Side-chain replacements in a minibinder against a Bacteroidota thioredoxin family protein

Target, a thioredoxin family protein from Bacteroidota: MLKFGSSGKFLITSALFLVFNSGVFAQHKQSAEAVVAGKEISFTNGTWKELTAQAAKSGKLIFVDVNTTWCGPCRLLKSTTFKDENVATYFNQHFISYSVDAEKGEGETLAEQWKVRAYPTLLLVNAEGKIVSRQIGYVNAERLLSWGKESAAQGPVAAR

Starting minibinder, 65 residues: LKKIIKYMMYKDFKIYIEMFYYIKEYRKKNPNSENEKELDEIEQQLKQQMFQHMMFYIHLLLLLD

Co-folded model of the target and the binder:
Amino acid sequence: MLKFGSSGKFLITSALFLVFNSGVFAQHKQSAEAVVAGKEISFTNGTWKELTAQAAKSGKLIFVDVNTTWCGPCRLLKSTTFKDENVATYFNQHFISYSVDAEKGEGETLAEQWKVRAYPTLLLVNAEGKIVSRQIGYVNAERLLSWGKESAAQGPVAAR
Amino acid sequence: LKKIIKYMMYKDFKIYIEMFYYIKEYRKKNPNSENEKELDEIEQQLKQQMFQHMMFYIHLLLLLD
Repeated sequence: MLKFGSSGKFLITSALFLVFNSGVFAQHKQSAEAVVAGKEISFTNGTWKELTAQAAKSGKLIFVDVNTTWCGPCRLLKSTTFKDENVATYFNQHFISYSVDAEKGEGETLAEQWKVRAYPTLLLVNAEGKIVSRQIGYVNAERLLSWGKESAAQGPVAAR
Repeated sequence: LKKIIKYMMYKDFKIYIEMFYYIKEYRKKNPNSENEKELDEIEQQLKQQMFQHMMFYIHLLLLLD
């Protein structure tokens, strides 16, 4: 069907061999590496409204990184902590991850609503927009993973 | 007021020191990382931020004298 669609009426194309063998295969390899490269947290694009709708459908919390482009600790998170394989595996499976620039667009409003006063501020937010947990400042991979697991379980306060 | 500023200065300094420690630990775990240039740039930016931040606190303390 697809091959017939490309030919339409009658078409002689010698380039079929080159395009099929080279371009498609290289594109497929890159896609496979991107999937295996789940070595980092995968941040979702979109508006906050779209993110909360997606969270409502999946039942997942939203992990929010509230940052700025000039923030050194924020860059450090992106270059180290968010690229930890254990963190990425857990966060990509259990959360919808969202990056918010507090100085751009709706990020300004969201950061004010969440009362963010330091960068980075890491949040877990439910589909209704309520903050479930907050972590302020740079954290390493072990602390971020622990925080994510504890917050998703709503804190096993068995030690009460 | 001076006690509060000194306390905040100490806390912010400790945060910078922790970040430098984590950069060092990350490099040990990820030798030959492709992001070494980015880590160098981040480390230099953090050093400059720390210096400017500490100078801000020192300036505030001098004004209170």

The site lies around the target's thioredoxin motif, Trp70 to Cys74. Target Gly72, Pro73, Arg75, Leu76, Ser79, Thr80 and Lys83 sit in helices, while Trp70, Cys71, Tyr138 and Asn140 sit in loops. Every structure and binding outcome here comes from computation rather than experiment.

In the starting binder's first helix, Met19 rests against target Pro73, Leu76 and Tyr138, Tyr22 against Tyr138 and Asn140, Ile23 against Leu76, and Tyr26 against Thr80. Binder Asn35, in the connecting loop, hydrogen-bonds to the backbone of target Ser79. From the second helix, Glu38, Glu41, Ile42 and Gln45 surround target Arg75, and Leu46 covers target Gly72 and Pro73.

All replacements are in the binder. Each mutant is made from and compared with the template, the best design so far, which at first is the starting sequence.

1. Glu38Leu + Gln45His is expected to be a much weaker binder than the template. In the template's second helix, Glu38 forms a salt bridge with target Arg75, and Gln45 hydrogen-bonds to that arginine and to the backbone of target Trp70. Leucine has no charge and histidine places its polar atoms differently, so either could upset this arrangement. The mutant has no reliable bound model in which to check.

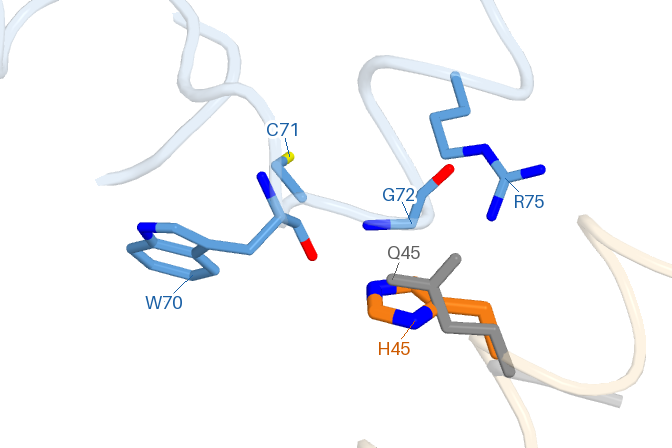
Gln45His beside target Trp70, Gly72 and Arg75, with the old side chain in gray, the new one in orange and target residues in blue. Dashes in these pictures mark polar contacts in a single prediction; the text counts only contacts that most of the models share.

2. Ile42Leu underperforms in silico. Ile42, in the second helix, lies against target Arg75 and Leu76. Leucine keeps the size and hydrophobicity but moves the branch one carbon outward. Its contacts cannot be assigned with confidence, although a loss from so conservative a replacement suggests that shape matters here.

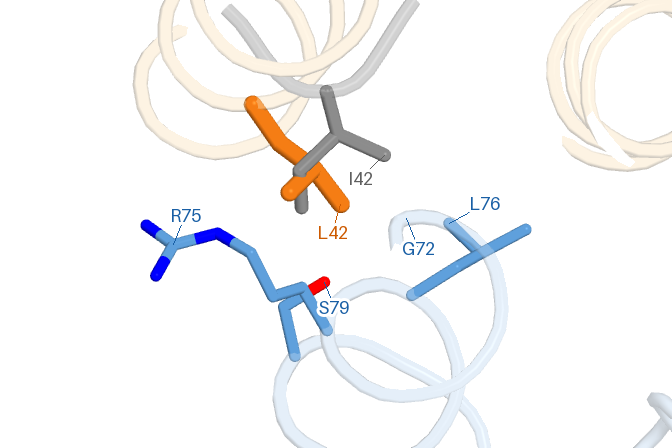
Ile42Leu with target Gly72, Arg75, Leu76 and Ser79.

3. Tyr26Gln is predicted to be harmful. The first-helix tyrosine rests on target Thr80, and glutamine exchanges its broad, rigid ring for a flexible polar chain. Poorer cover of the threonine is a plausible cause, though the mutant's placement on the target is uncertain.

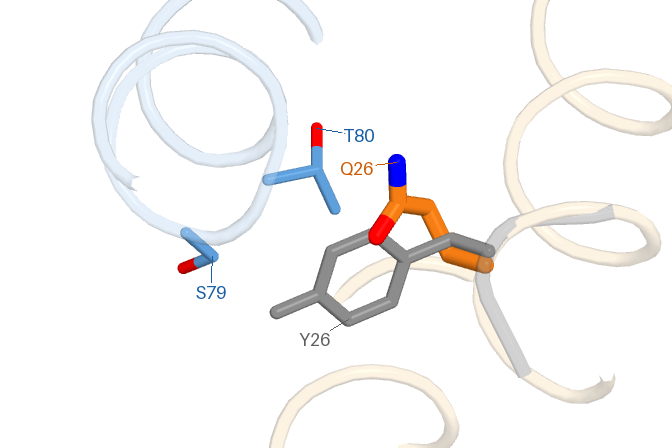
Tyr26Gln near target Ser79 and Thr80.

4. Glu18Gln + Ile42Asn is expected to hurt. Glu18, in the first helix, only grazes target Arg143, whereas Ile42 sits against target Arg75 and Leu76. A polar amide next to that leucine seems the likelier problem, but the replacements come together and yield no dependable complex.

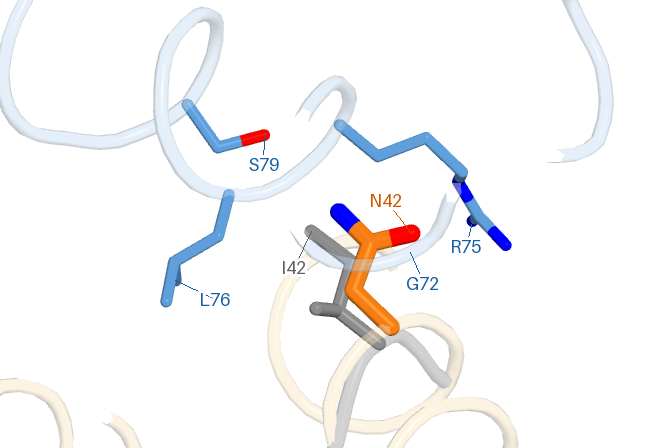
Ile42Asn shown with target Gly72, Arg75, Leu76 and Ser79.

5. Tyr26Thr is expected to give a weaker binder. Threonine is much shorter than the tyrosine that reaches target Thr80, and its branched side chain is less suited to a helix. The new contacts are unresolved. Since glutamine also falls short here, the ring's reach and flat surface may be what both replacements lack.

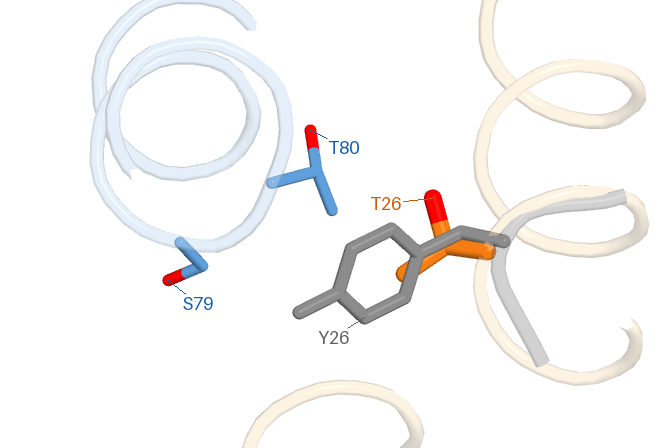
Tyr26Thr beside target Ser79 and Thr80.

6. Tyr22Phe + Glu41Arg underperforms in silico by a wide margin. Tyr22 loses the hydroxyl from a side chain that lies against target Tyr138 and Asn140. Glu41, a salt-bridge partner of target Arg75, becomes positively charged. Repulsion between the arginines is a reasonable guess, but there is no trustworthy pose and neither replacement is tested alone.

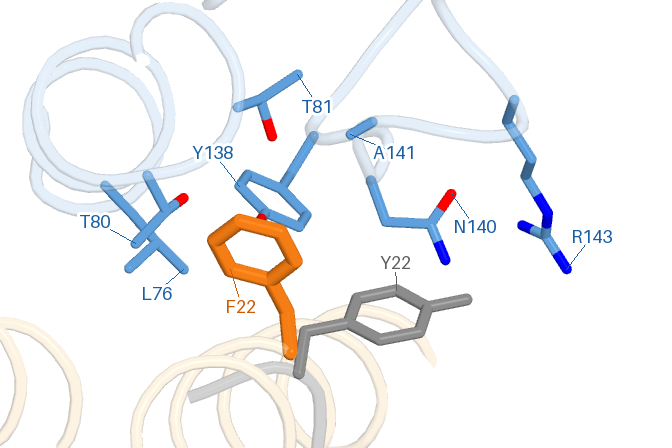
Tyr22Phe among target Leu76, Thr80, Tyr138, Asn140 and Arg143.

7. Glu38Gly is predicted to be harmful. Glycine removes the carboxylate that pairs with target Arg75 and also tends to loosen a helix. With the bound arrangement in doubt, the cost could come from the lost charge, a less stable second helix, or both.

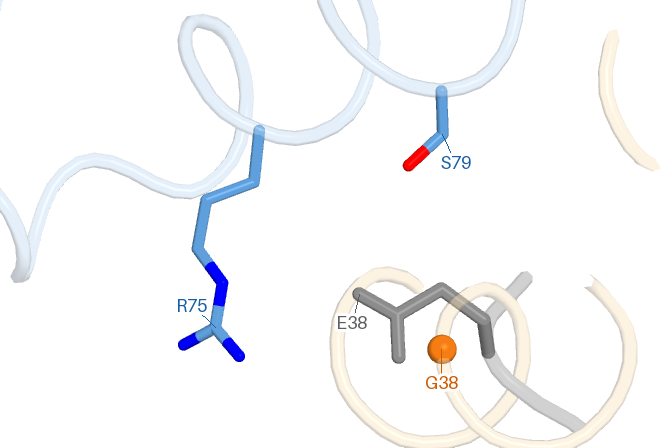
Glu38Gly with target Arg75 and Ser79.

8. Ile42Leu + Gln45Asp is expected to hurt badly. Ile42Leu alone costs less in mutant 2, which points to an added penalty from Asp45. Aspartate might attract target Arg75, but it is shorter than glutamine and has no amide to donate a hydrogen bond to the backbone of target Trp70. This remains an inference, as the mutant cannot be placed reliably.

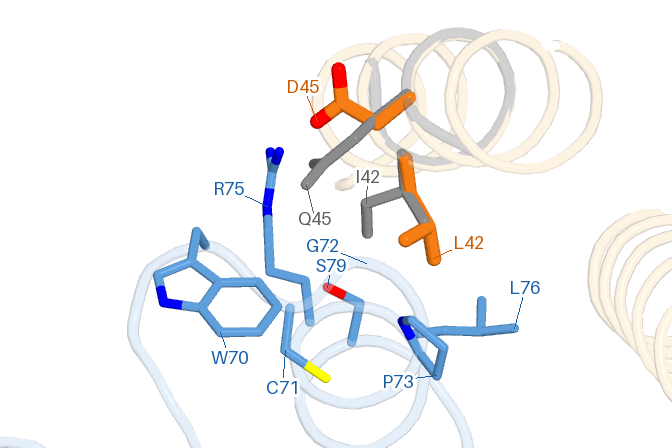
Ile42Leu + Gln45Asp alongside target Trp70, Gly72, Arg75 and Leu76.

9. Asn35Ile + Glu38Tyr is expected to be a far weaker binder. In the loop, an isoleucine side chain cannot reproduce the hydrogen bond from Asn35 to the backbone of target Ser79. Tyrosine puts a bulky neutral ring where Glu38 pairs with target Arg75. No convincing complex emerges, and either loss may contribute.

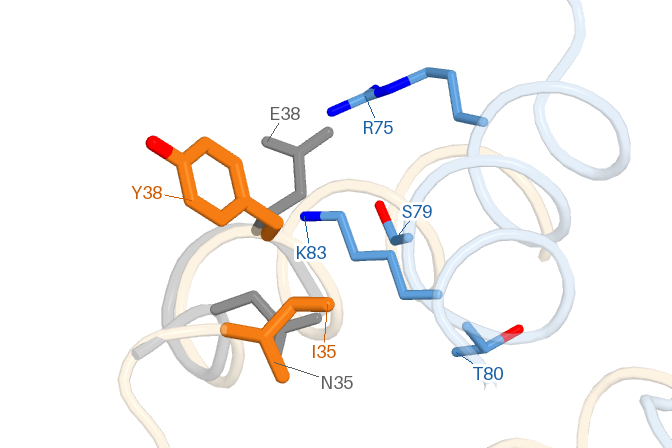
Asn35Ile + Glu38Tyr with target Arg75, Ser79, Thr80 and Lys83.

10. Leu39Asn + Gln45Thr is predicted to be very harmful. Leu39, in the second helix, only brushes target Leu76, Ser79 and Thr80, though it may also support the binder's fold. Threonine at position 45 is probably too short to span target Trp70 and Arg75 as glutamine does. The mutant's pose is too uncertain to distinguish these explanations.

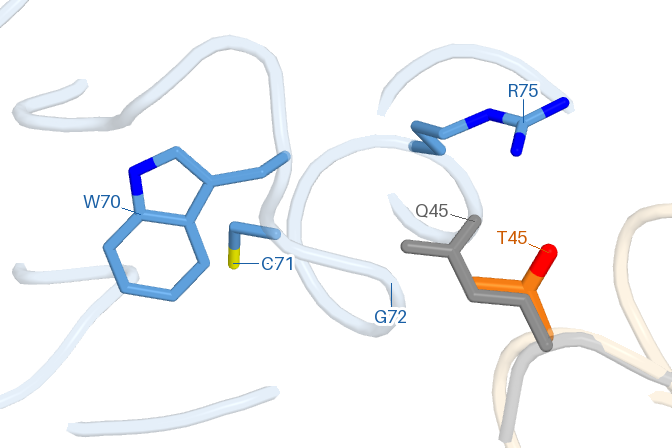
Gln45Thr near target Trp70, Cys71, Gly72 and Arg75.

11. Tyr22Asp outperforms the template in silico by a wide margin. The first-helix tyrosine lies against target Tyr138 and Asn140. Aspartate gives up the packing against Asn140, stays against Tyr138 and gains a hydrogen bond to it. A carboxylate is a good acceptor for a tyrosine hydroxyl, so this part of the site may prefer a compact polar partner to another ring. The mutant becomes the template.

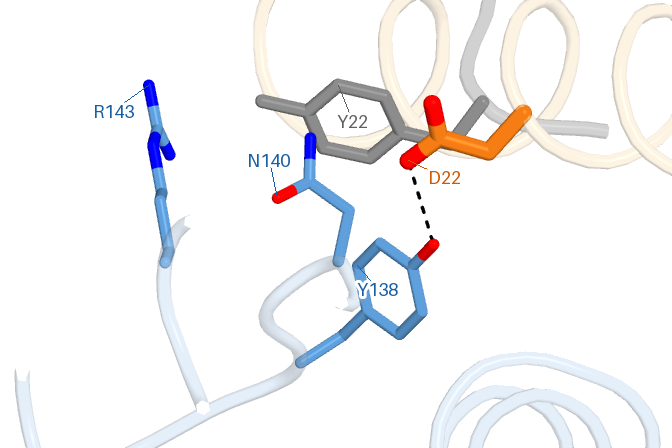
Tyr22Asp with target Tyr138, Asn140 and Arg143.

12. Glu36Asp + Gln49Asp is predicted to be helpful. Both positions are in the second helix. Residue 36 has no persistent target contact in either form, and residue 49 goes from grazing target Gly72 and Pro73 to grazing only Gly72. These contacts do not explain the gain. Both replacements join Asp22 in the template.

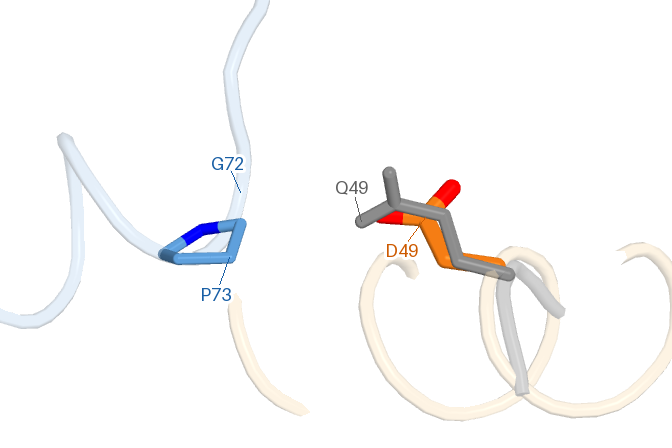
Gln49Asp beside target Gly72 and Pro73.

13. Lys24Glu + Gln45Leu underperforms the new template in silico. Residue 24, in the first helix, has no lasting target contact before or after. Leu45 settles against target Gly72 but loses the glutamine's hydrogen bonds to the Trp70 backbone and Arg75. Binder Asn35 gains a hydrogen bond to target Lys83, which apparently does not compensate.

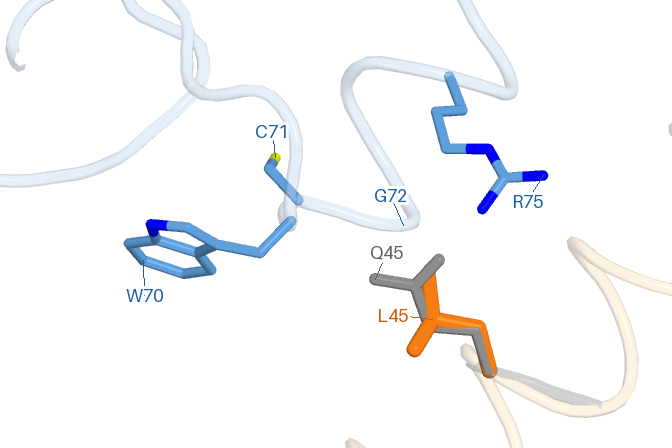
Gln45Leu with target Trp70, Cys71, Gly72 and Arg75.

14. Glu18Phe + Gln45Phe is expected to hurt severely. In this template Glu18 lightly touches target Asn140, while Phe18 finds no steady partner. Phe45 lies on target Gly72 and cannot make the hydrogen bonds to Trp70 and Arg75. Their loss probably contributes, though the ring at position 18 may carry its own cost.

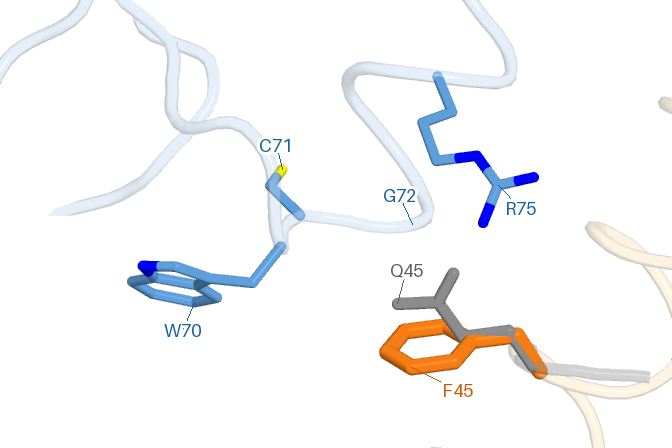
Gln45Phe beside target Trp70, Cys71, Gly72 and Arg75.

15. Asp36Ser + Gln45Leu is expected to be a weaker binder. Neither aspartate nor serine at position 36 engages the target consistently. Leu45 again trades the hydrogen bonds to target Trp70 and Arg75 for nonpolar contact with Gly72, so the replacement shared with mutant 13 is the natural suspect.

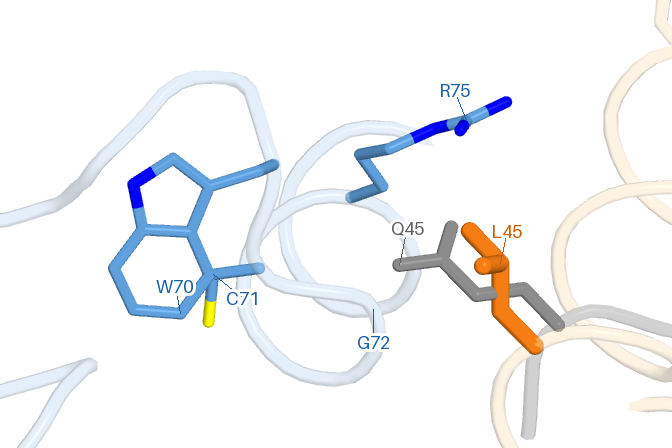
Gln45Leu near target Trp70, Gly72 and Arg75.

16. Gln45Leu alone is predicted to be harmful. Leucine fits against target Gly72 and Arg75, but the hydrogen bonds to the Trp70 backbone and Arg75 are gone. The replacement is therefore enough to produce a loss like those of mutants 13 and 15. Nonpolar contact appears to be a poor substitute for an amide that can both donate and accept hydrogen bonds.

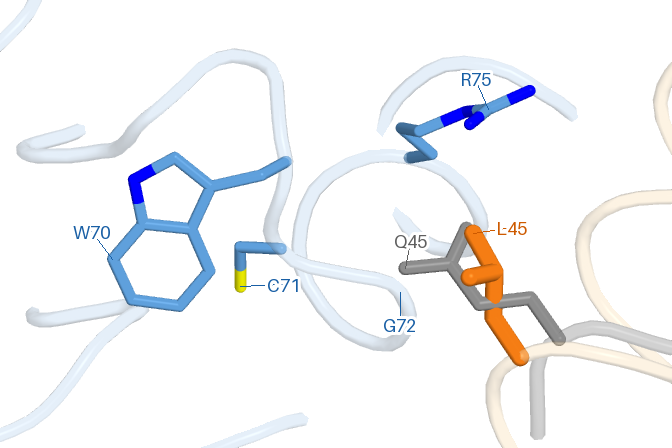
Gln45Leu shown with target Trp70, Cys71, Gly72 and Arg75.

17. Gln45Lys + Asp49Asn greatly underperforms in silico. Lys45 only skims target Trp70 and Arg75, where glutamine forms hydrogen bonds, and Asn49 loses the aspartate's faint contact with target Gly72. Both replacements make the second helix more positive, which may be unfavorable near target Arg75. Their separate shares are unknown.

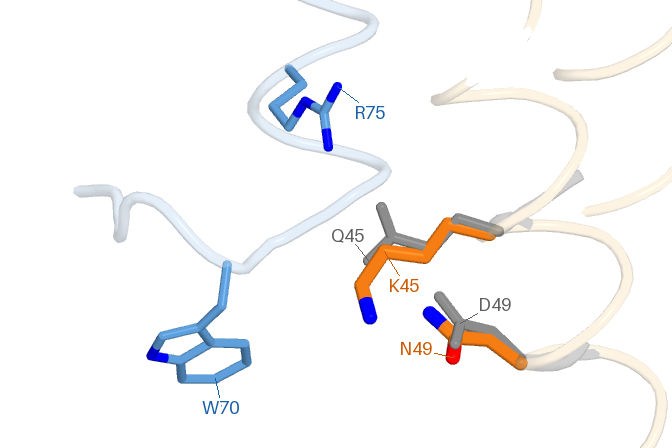
Gln45Lys + Asp49Asn with target Trp70 and Arg75.

18. Asn32Ser is predicted to be harmless, faring about the same as the template. This loop position makes no sustained target contact with either small polar side chain, which fits the neutral result. The template keeps Asn32.

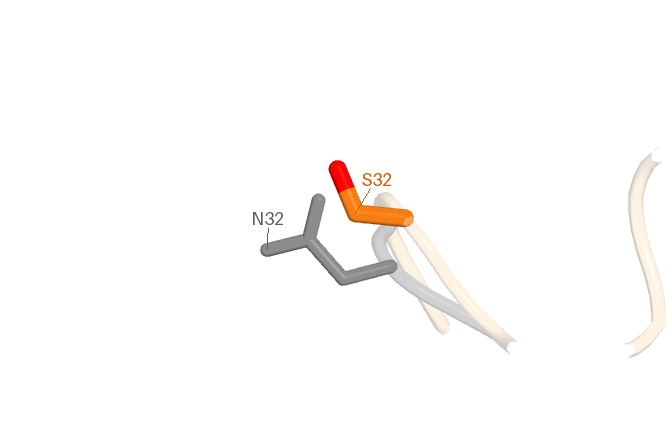
Close-up of Asn32Ser, with no target residue near enough to draw.

19. Leu62Lys is expected neither to help nor to hurt. Near the end of the second helix, neither leucine nor lysine holds a contact with the target. That may be why even a switch from hydrophobic to charged is tolerated. The replacement is not carried forward.

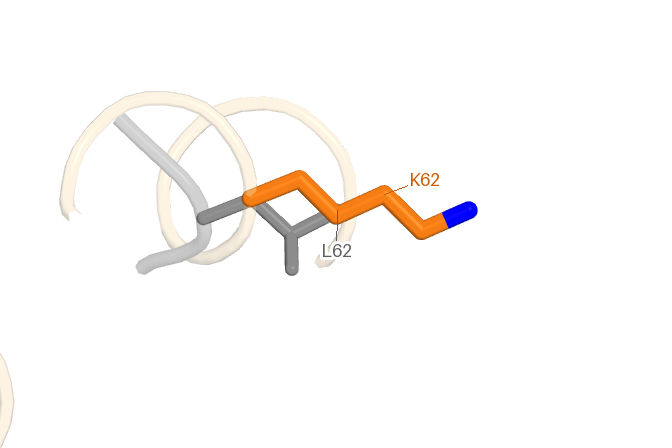
Close-up of Leu62Lys, with no target residue within drawing range.

The best design overall is mutant 12, which carries Tyr22Asp + Glu36Asp + Gln49Asp and is expected to be a much stronger binder than the starting design.

Final sequence: LKKIIKYMMYKDFKIYIEMFYDIKEYRKKNPNSENDKELDEIEQQLKQDMFQHMMFYIHLLLLLD

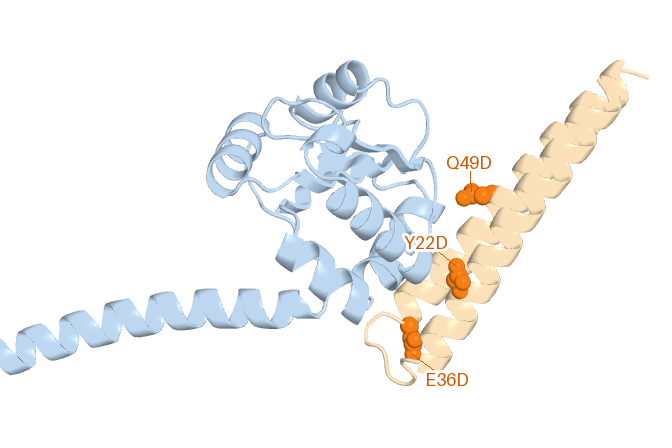
The whole final complex, with the target in pale blue, the binder in pale orange and the side chains that differ from the start as orange spheres.

The final interface is modelled with confidence, and the predictions favor a hydrophobic center bordered by well-placed polar groups. Binder Met19, Ile23, Ile42 and Leu46 cover the target's Gly72, Pro73 and Leu76 patch. Only position 42 among them is varied, and isoleucine is preferred there to leucine. At the border, the predictions favor aspartate at 22 to hydrogen-bond with target Tyr138, tyrosine at 26 over target Thr80, and glutamine at 45 to link the target's Trp70 backbone with Arg75.

The favored design also keeps Glu41 paired with target Arg75 and Asn35 bonded to the backbone of target Ser79, although neither is replaced alone. Glu38 is preferred to glycine in the starting design, but its salt bridge is not among the final contacts. Asp36 and Asp49 are predicted to help as a pair, for no evident structural reason, while positions 32 and 62 tolerate the replacements tried.

The predictions argue against trading the hydrogen bonds of Gln45 for hydrophobic contact, or the ring of Tyr26 for a smaller polar side chain. More tentatively, since the evidence comes from paired replacements, they also disfavor positive charge on the binder near target Arg75.